The target is the hydrogenase maturation factor HypA from a Chloroflexota bacterium, a member of a family that helps deliver nickel to hydrogenases. Its binding site combines an exposed strand edge with neighboring loops that carry nonpolar and acidic side chains.

Target sequence: MHELGIAQEMLKVALEYATKNNASHITQFSVAMSAAADESEESLKFHFEHVTRGTIAEGARVDITRVPVPVKCLECGNDFEWTPELIACPKCASPRIRALPQDEFKLTSIEVE

Starting minibinder, 63 residues: MWQFETDYYRVVMRFRQDGNTLTAYDIEETYAPDASDRDRRQARRIRRTFLRRFRREQRRLQQ

Co-folded model of the target and the binder:
């Protein structure tokens, strides 16, 4: 399952960081999820709860934020941030939009004790 | 019309307005031969976003 793999990889990175810094617990994960990602926030949170059991991250909060897609207008070349609320170029109103490179998921921070 | 594309996929929704009535007559997903499962999932997300935005515009024109 794709959400499971994302949670596993983020946990791995978080545990390596926490161990390096002698943290006793991980209390929160902060995750940026692309507005274009099809994955369920609820499913990702469920998988975090599961994979963290028995680790120093057990019981950690998971904060997921949808982030805009960086895009370029194909008519006027304007770069802007695409969201469900802004799907056409704000400069020329063109609906022809091309996505720029973006990480679909990013672990932006963890909180430790 | 709304359009969103990458190197691997393109989503287009076409509609027209007759007075206060907004009618969708096409919504298409087109894929490059080497599009991945991720590309296909993203295209479906974009399609759903277009559909939700379209319904919002329909309601606005009726109010």
């Amino acid at each position: 399952m794709h959400e499971l793999g994302i949670a596993q990889e983020m946990l791995k990175v978080a545990l390596e960081y926490a161990t390096k810094n002698n943290a006793s617990h991980i209390t929160q994960f902060s995750v940026a999820m692309s507005a274009a990602a099809d994955e369920s926030e609820e499913s990702l949170k469920f998988h975090f709860e599961h994979v963290t059991r028995g680790t120093i991250a057990e019981g950690a909060r998971v904060d997921i934020t949808r982030v805009p897609v960086p895009v370029k207008c194909l008519e006027c070349g304007n770069d802007f941030e695409w969201t469900p609320e802004l799907i056409a170029c704000p400069k020329c109103a063109s609906p022809r939009i091309r996505a720029l490179p973006q990480d679909e998921f990013k672990l932006t921070s963890i909180e430790v004790e | 019309m709304w359009q969103f594309e990458t190197d691997y996929y393109r989503v287009v929704m076409r509609f027209r307005q007759d007075g206060n009535t907004l009618t969708a007559y096409d919504i298409e997903e087109t894929y490059a031969p080497d599009a991945s499962d991720r590309d296909r999932r993203q295209a479906r997300r974009i399609r759903r976003t277009f559909l939700r935005r379209f319904r919002r515009e329909q309601r606005r024109l009726q109010q």

The binder's first strand pairs with the target's strand around I97, while its helix lies across the loops. All structures and binding outcomes here come from computation, not measurement.

## Candidate 1

T49→I + R53→H is favored by the calculation and becomes the current lead. Both sit in the helix. Isoleucine keeps threonine's contacts with target W82 and P84, and is plausibly better suited to those nonpolar rings. Histidine retains the hydrogen bond to the target's P84 backbone but now leans on E85 instead of bonding to it. Either replacement could explain the gain.

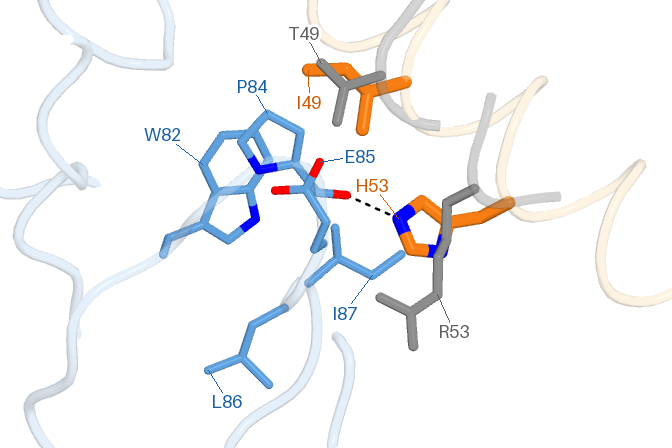
R53→H and T49→I near target W82, P84, E85 and I87, with old side chains gray, new ones orange and target residues blue. Throughout, dashed lines are the polar contacts of just the one model drawn; the text counts only contacts that most of the models share.

## Candidate 2

F4→K + R52→F is a much poorer predicted binder than the current lead. Binder F4 had rested against target W82, I97 and A99, whereas R52 only grazed P84 and E85. The candidate cannot be placed reliably, perhaps because a charge is unwelcome in that nonpolar patch.

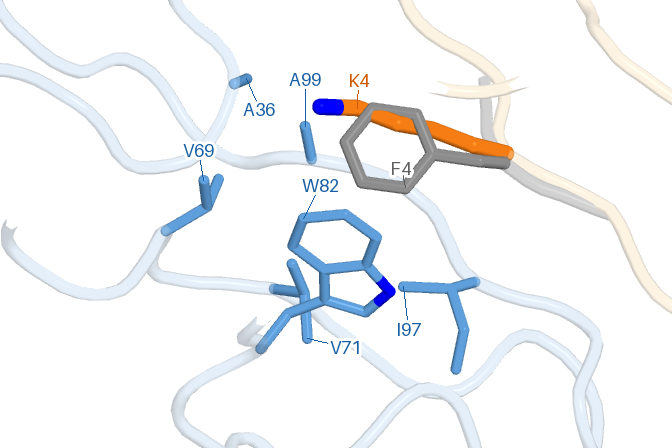
F4→K, laid onto the earlier design's pose, near target W82, I97 and A99.

## Candidate 3

W2→Y + T6→N outperforms the current lead in silico and takes its place. On the strand, tyrosine covers target I87 and P95 as tryptophan did, and position 6 still only brushes R98 and A99. Binder Q3 gains contact with target L74, but such small differences do not clearly explain the result.

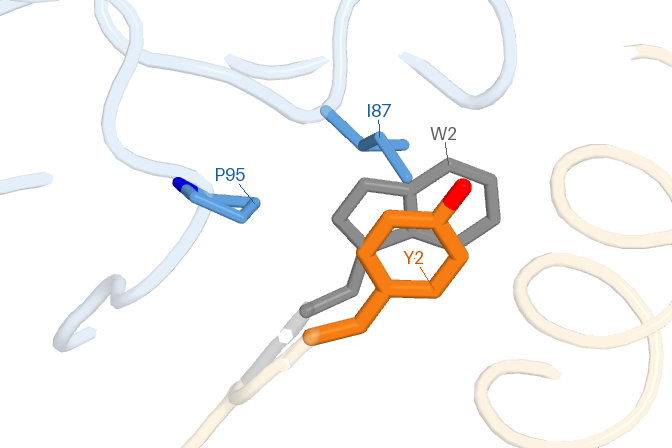
W2→Y beside target I87 and P95.

## Candidate 4

F4→S + R52→K is strongly disfavored by the calculation. Again, no reliable binding arrangement emerges. Lysine preserves the charge at a peripheral position, so suspicion falls on serine, which is too small and polar to replace a ring against target W82 and A99.

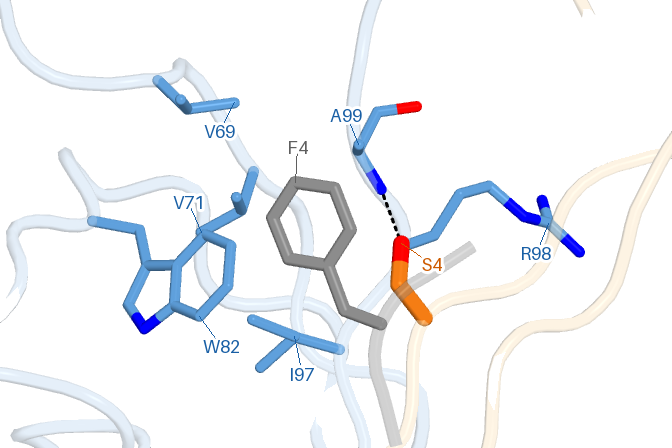
F4→S near target W82, I97 and A99.

## Candidate 5

M1→F + Q42→T is predicted to diminish binding sharply. Position 1 still touches target R96. In the helix, the shorter threonine keeps the contact with target A36 and the hydrogen bond to E104, but no longer nestles against E104. Binder Q3 loses target L74, while binder R38 and R52 gain interactions. These mixed changes leave the large drop unexplained.

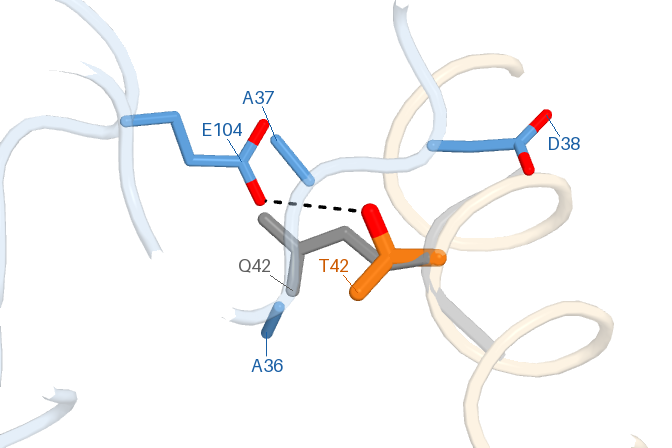
Q42→T near target A36 and E104.

## Candidate 6

With R41→Y + F50→W, the design underperforms badly in silico. Neutral tyrosine still touches target D38 but gives up arginine's salt bridge to E39 and its contact with H2. Farther along the helix, the bulkier tryptophan loses target I87 and merely skims W82 and P84. Either loss could be costly.

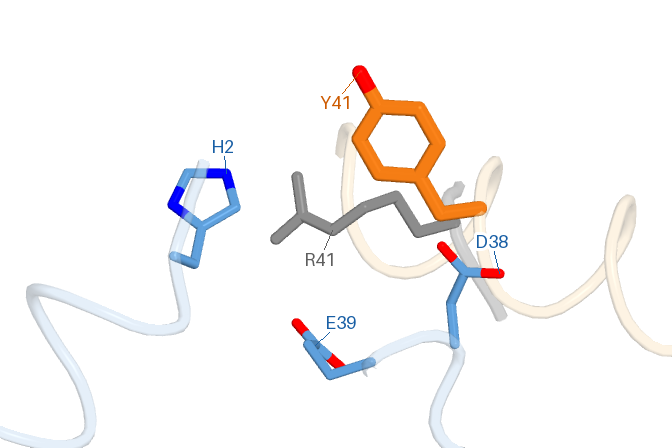
R41→Y near target H2, D38 and E39.

## Candidate 7

The calculation strongly disfavors R45→A + I49→M. Binder R45 had hydrogen-bonded to the backbone of target A35 and A37, which alanine's side chain cannot do. Methionine keeps target W82 and P84 and adds A36, so the lost bonds seem the likelier cause, although the binder's strand also sheds contacts with P95 and L74.

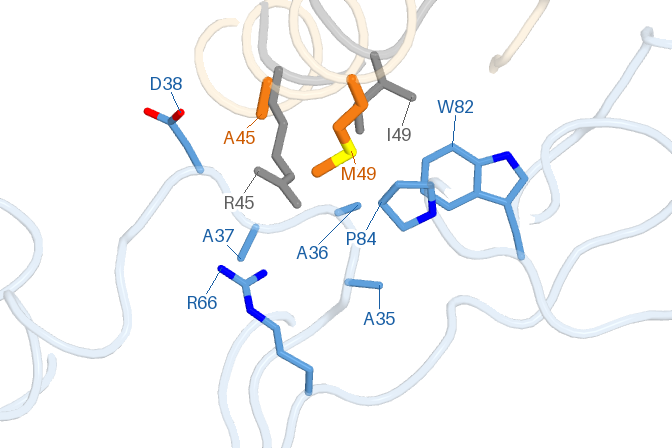
R45→A and I49→M near target A35, A37, W82 and P84.

## Candidate 8

N6→G + R45→V makes a poorer predicted binder. Valine lies against target A36 and D38 but offers no hydrogen bonds to the loop's backbone. Glycine stays at the edge of the interface, though its flexibility might loosen the binder's strand.

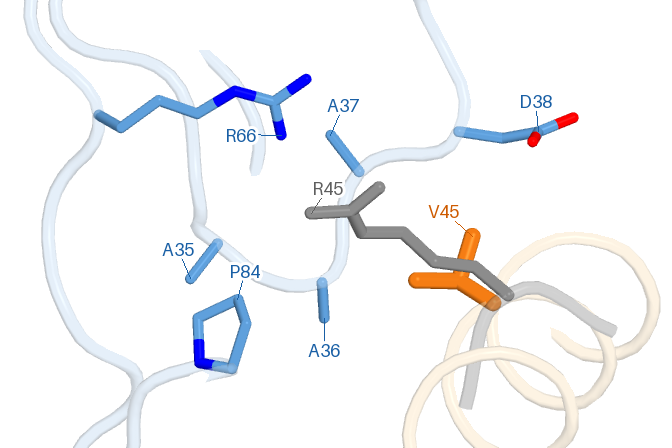
R45→V near target A35, A36, A37 and D38.

## Candidate 9

Q3→D + R45→I is predicted to diminish binding. Aspartate preserves the strand pairing but, perhaps because it is shorter, loses target L74 and the hydrogen bond to R96. Isoleucine touches only target D38, again forfeiting the bonds to A35 and A37. Binder R41 also loses its salt bridge to target E39.

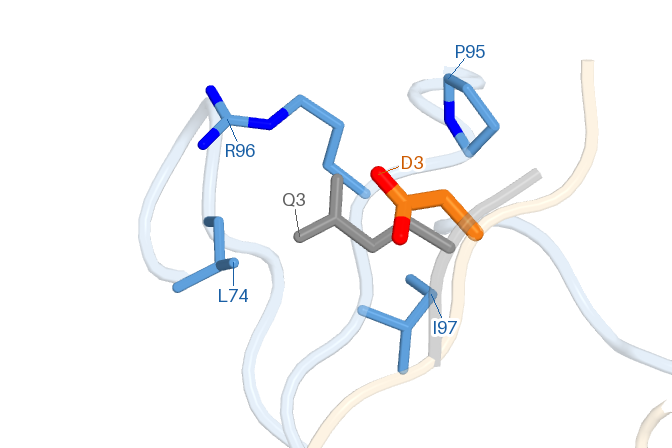
Q3→D near target L74, P95, R96 and I97.

## Candidate 10

F4→V + F50→Q falls far below the current lead in silico. The binder shifts, leaving valine without a lasting target contact and glutamine only skimming the region around target I87. Valine is nonpolar, so size may matter at position 4 as well, but removing both rings together prevents a firm attribution.

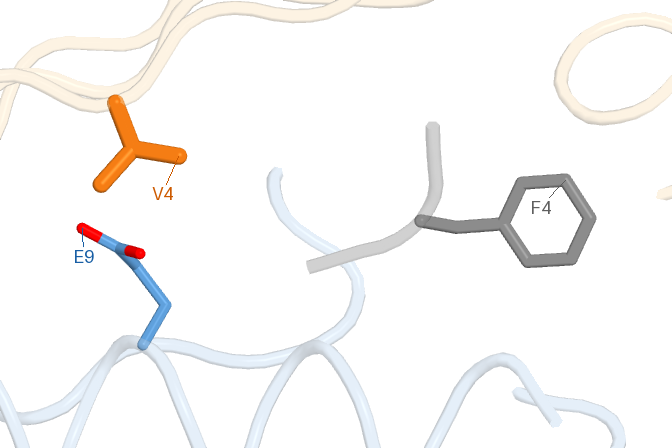
F4→V, with the old binder laid onto the new pose and target E9 drawn.

## Candidate 11

Predicted binding is greatly diminished by E5→R + R48→K. The binder settles into a different arrangement. Its E5 had formed a salt bridge with target R98, and arginine loses both this and the backbone bond to A99, plausibly through charge repulsion. Lysine at helix position 48 maintains the salt bridge to target D38.

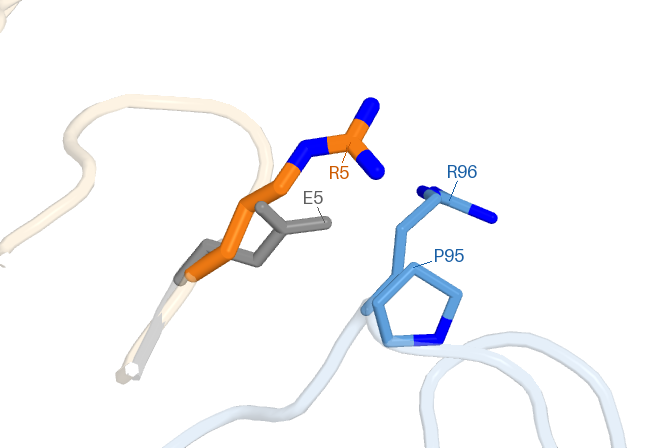
E5→R, with the old binder laid onto the new pose, near target P95 and R96.

## Candidate 12

Q3→E + R48→G performs about as well as the current lead in silico and is not kept. Glutamate has glutamine's reach, retaining target L74 while turning the hydrogen bond to R96 into a salt bridge. Glycine abandons the salt bridge to target D38. The effects may cancel, or both may be small.

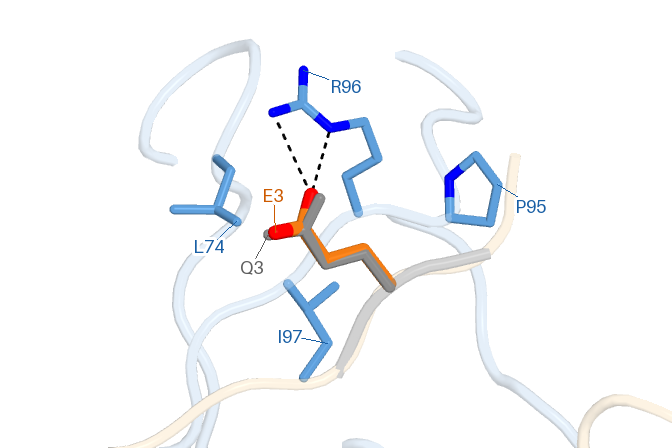
Q3→E near target L74 and R96.

## Candidate 13

D7→N + R45→K leaves predicted binding essentially unchanged, so the current lead stands. In the loop after the strand, asparagine trades a salt bridge with target R98 for a hydrogen bond. Lysine preserves the bonds to the backbone of target A35 and A37, suggesting that a long hydrogen-bond donor suits position 45 despite the like charge of nearby target R66.

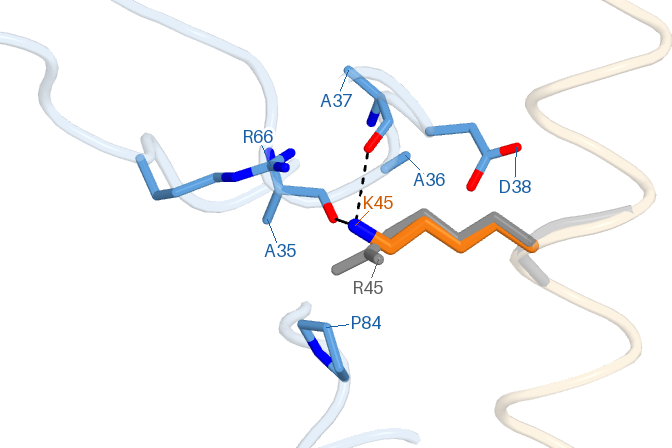
R45→K near target A35, A37, D38 and R66.

## Candidate 14

N6→K + I46→L is a far poorer predicted binder. No dependable complex is obtained, so contacts cannot supply the reason. Lysine might be repelled by target R98, or leucine's different branching might disturb the fit that binder I46 had against target W82.

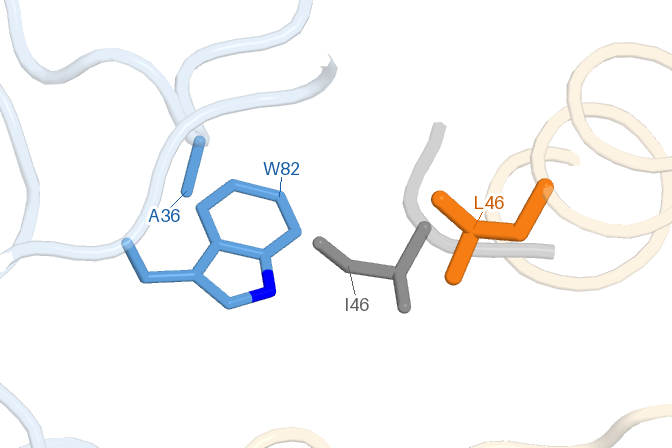
I46→L, laid onto the earlier design's pose, near target A36 and W82.

## Candidate 15

The calculation is indifferent to Y2→F + H53→R, and neither replacement is kept. Phenylalanine holds target I87 but loses P95, while arginine keeps the bond to the P84 backbone but loses E85. Binder Q3 also gives up interactions, possibly offset by new contacts from binder F4 and I46 to target V69 and A36, respectively.

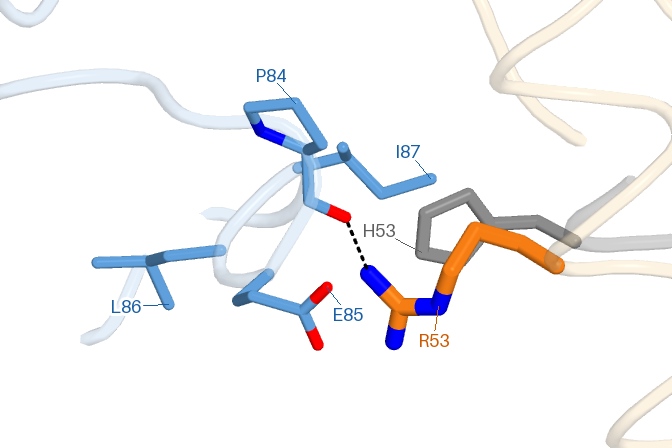
H53→R near target P84, E85 and I87.

## Candidate 16

E5→W + Q42→V underperforms in silico. Tryptophan maintains the strand pairing and lies against target L74 and R98, but cannot form the salt bridge. Valine keeps target A36 and loses the hydrogen bond to E104. Nonpolar contact apparently does not make up for these polar interactions.

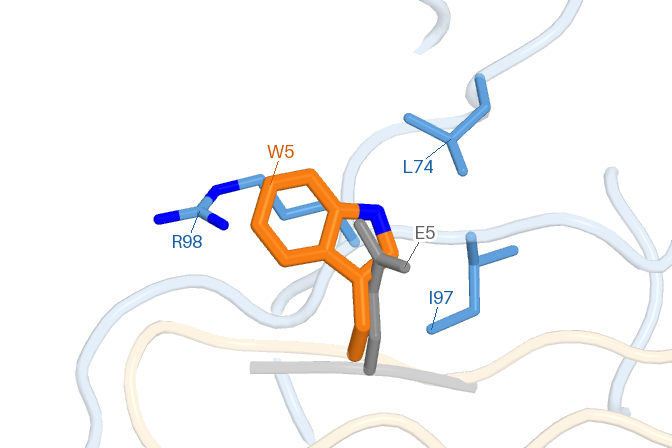
E5→W near target L74, I97 and R98.

## Candidate 17

Q3→E + D39→H is predicted to boost binding and becomes the current lead. Glutamate again forms a salt bridge with target R96, this time with binder R48 intact. Helix position 39 makes no persistent target contact before or after, though removing its negative charge may ease repulsion from target E104. Neither replacement is tested alone, so the credit cannot be divided.

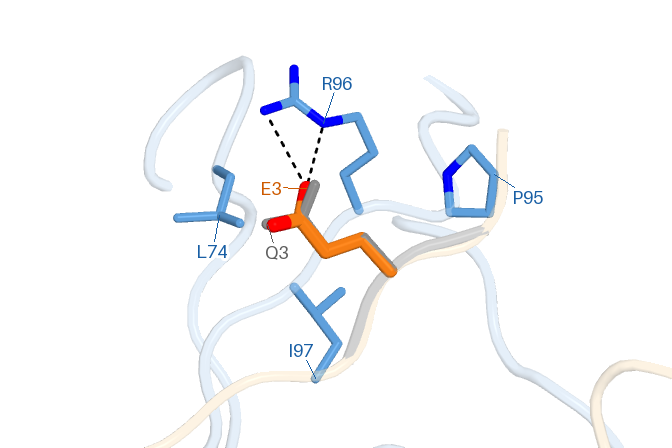
Q3→E beside target L74, P95, R96 and I97.

## What the predictions favor

The best design carries W2→Y + Q3→E + T6→N + D39→H + T49→I + R53→H. It is a much better predicted binder than the starting design, with a confidently modelled interface.

Final sequence: MYEFENDYYRVVMRFRQDGNTLTAYDIEETYAPDASDRHRRQARRIRRIFLRHFRREQRRLQQ

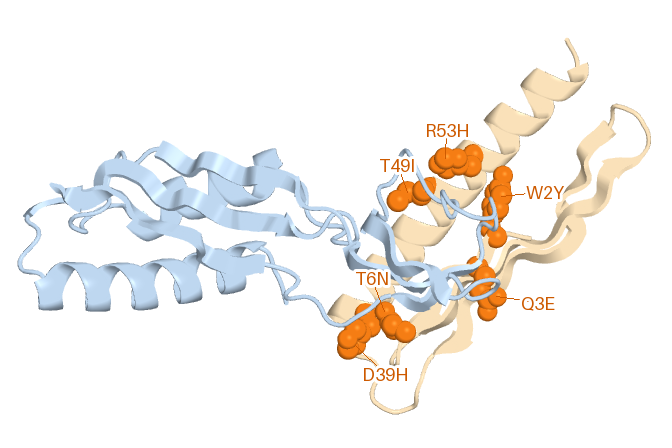
The final complex, with the target pale blue, the binder pale orange and side chains that differ from the start as orange spheres.

Because replacements come in pairs, preferences at single positions are inferences. Along the binder's strand, the predictions favor backbone pairing with target P95, I97 and A99, with glutamates at positions 3 and 5 facing target R96 and R98. Position 2 suits an aromatic ring against target I87, and position 4 a phenylalanine against W82, I97 and A99.

In the helix, they favor nonpolar I46, I49 and F50 over target W82, P84 and I87, with histidine or arginine at 53 bonding to the P84 backbone. Binder R38, R41, Q42 and R48 complement the target's acidic D38, E39 and E104, while position 45 calls for arginine or lysine to reach the backbone of A35 and A37.

The predictions argue against smaller or charged residues at binder position 4, a positive charge at 5 and nonpolar residues at 45. Candidates that shorten Q42 or replace R41, I46 or F50 also fare worse, so these binder residues are safest left in place.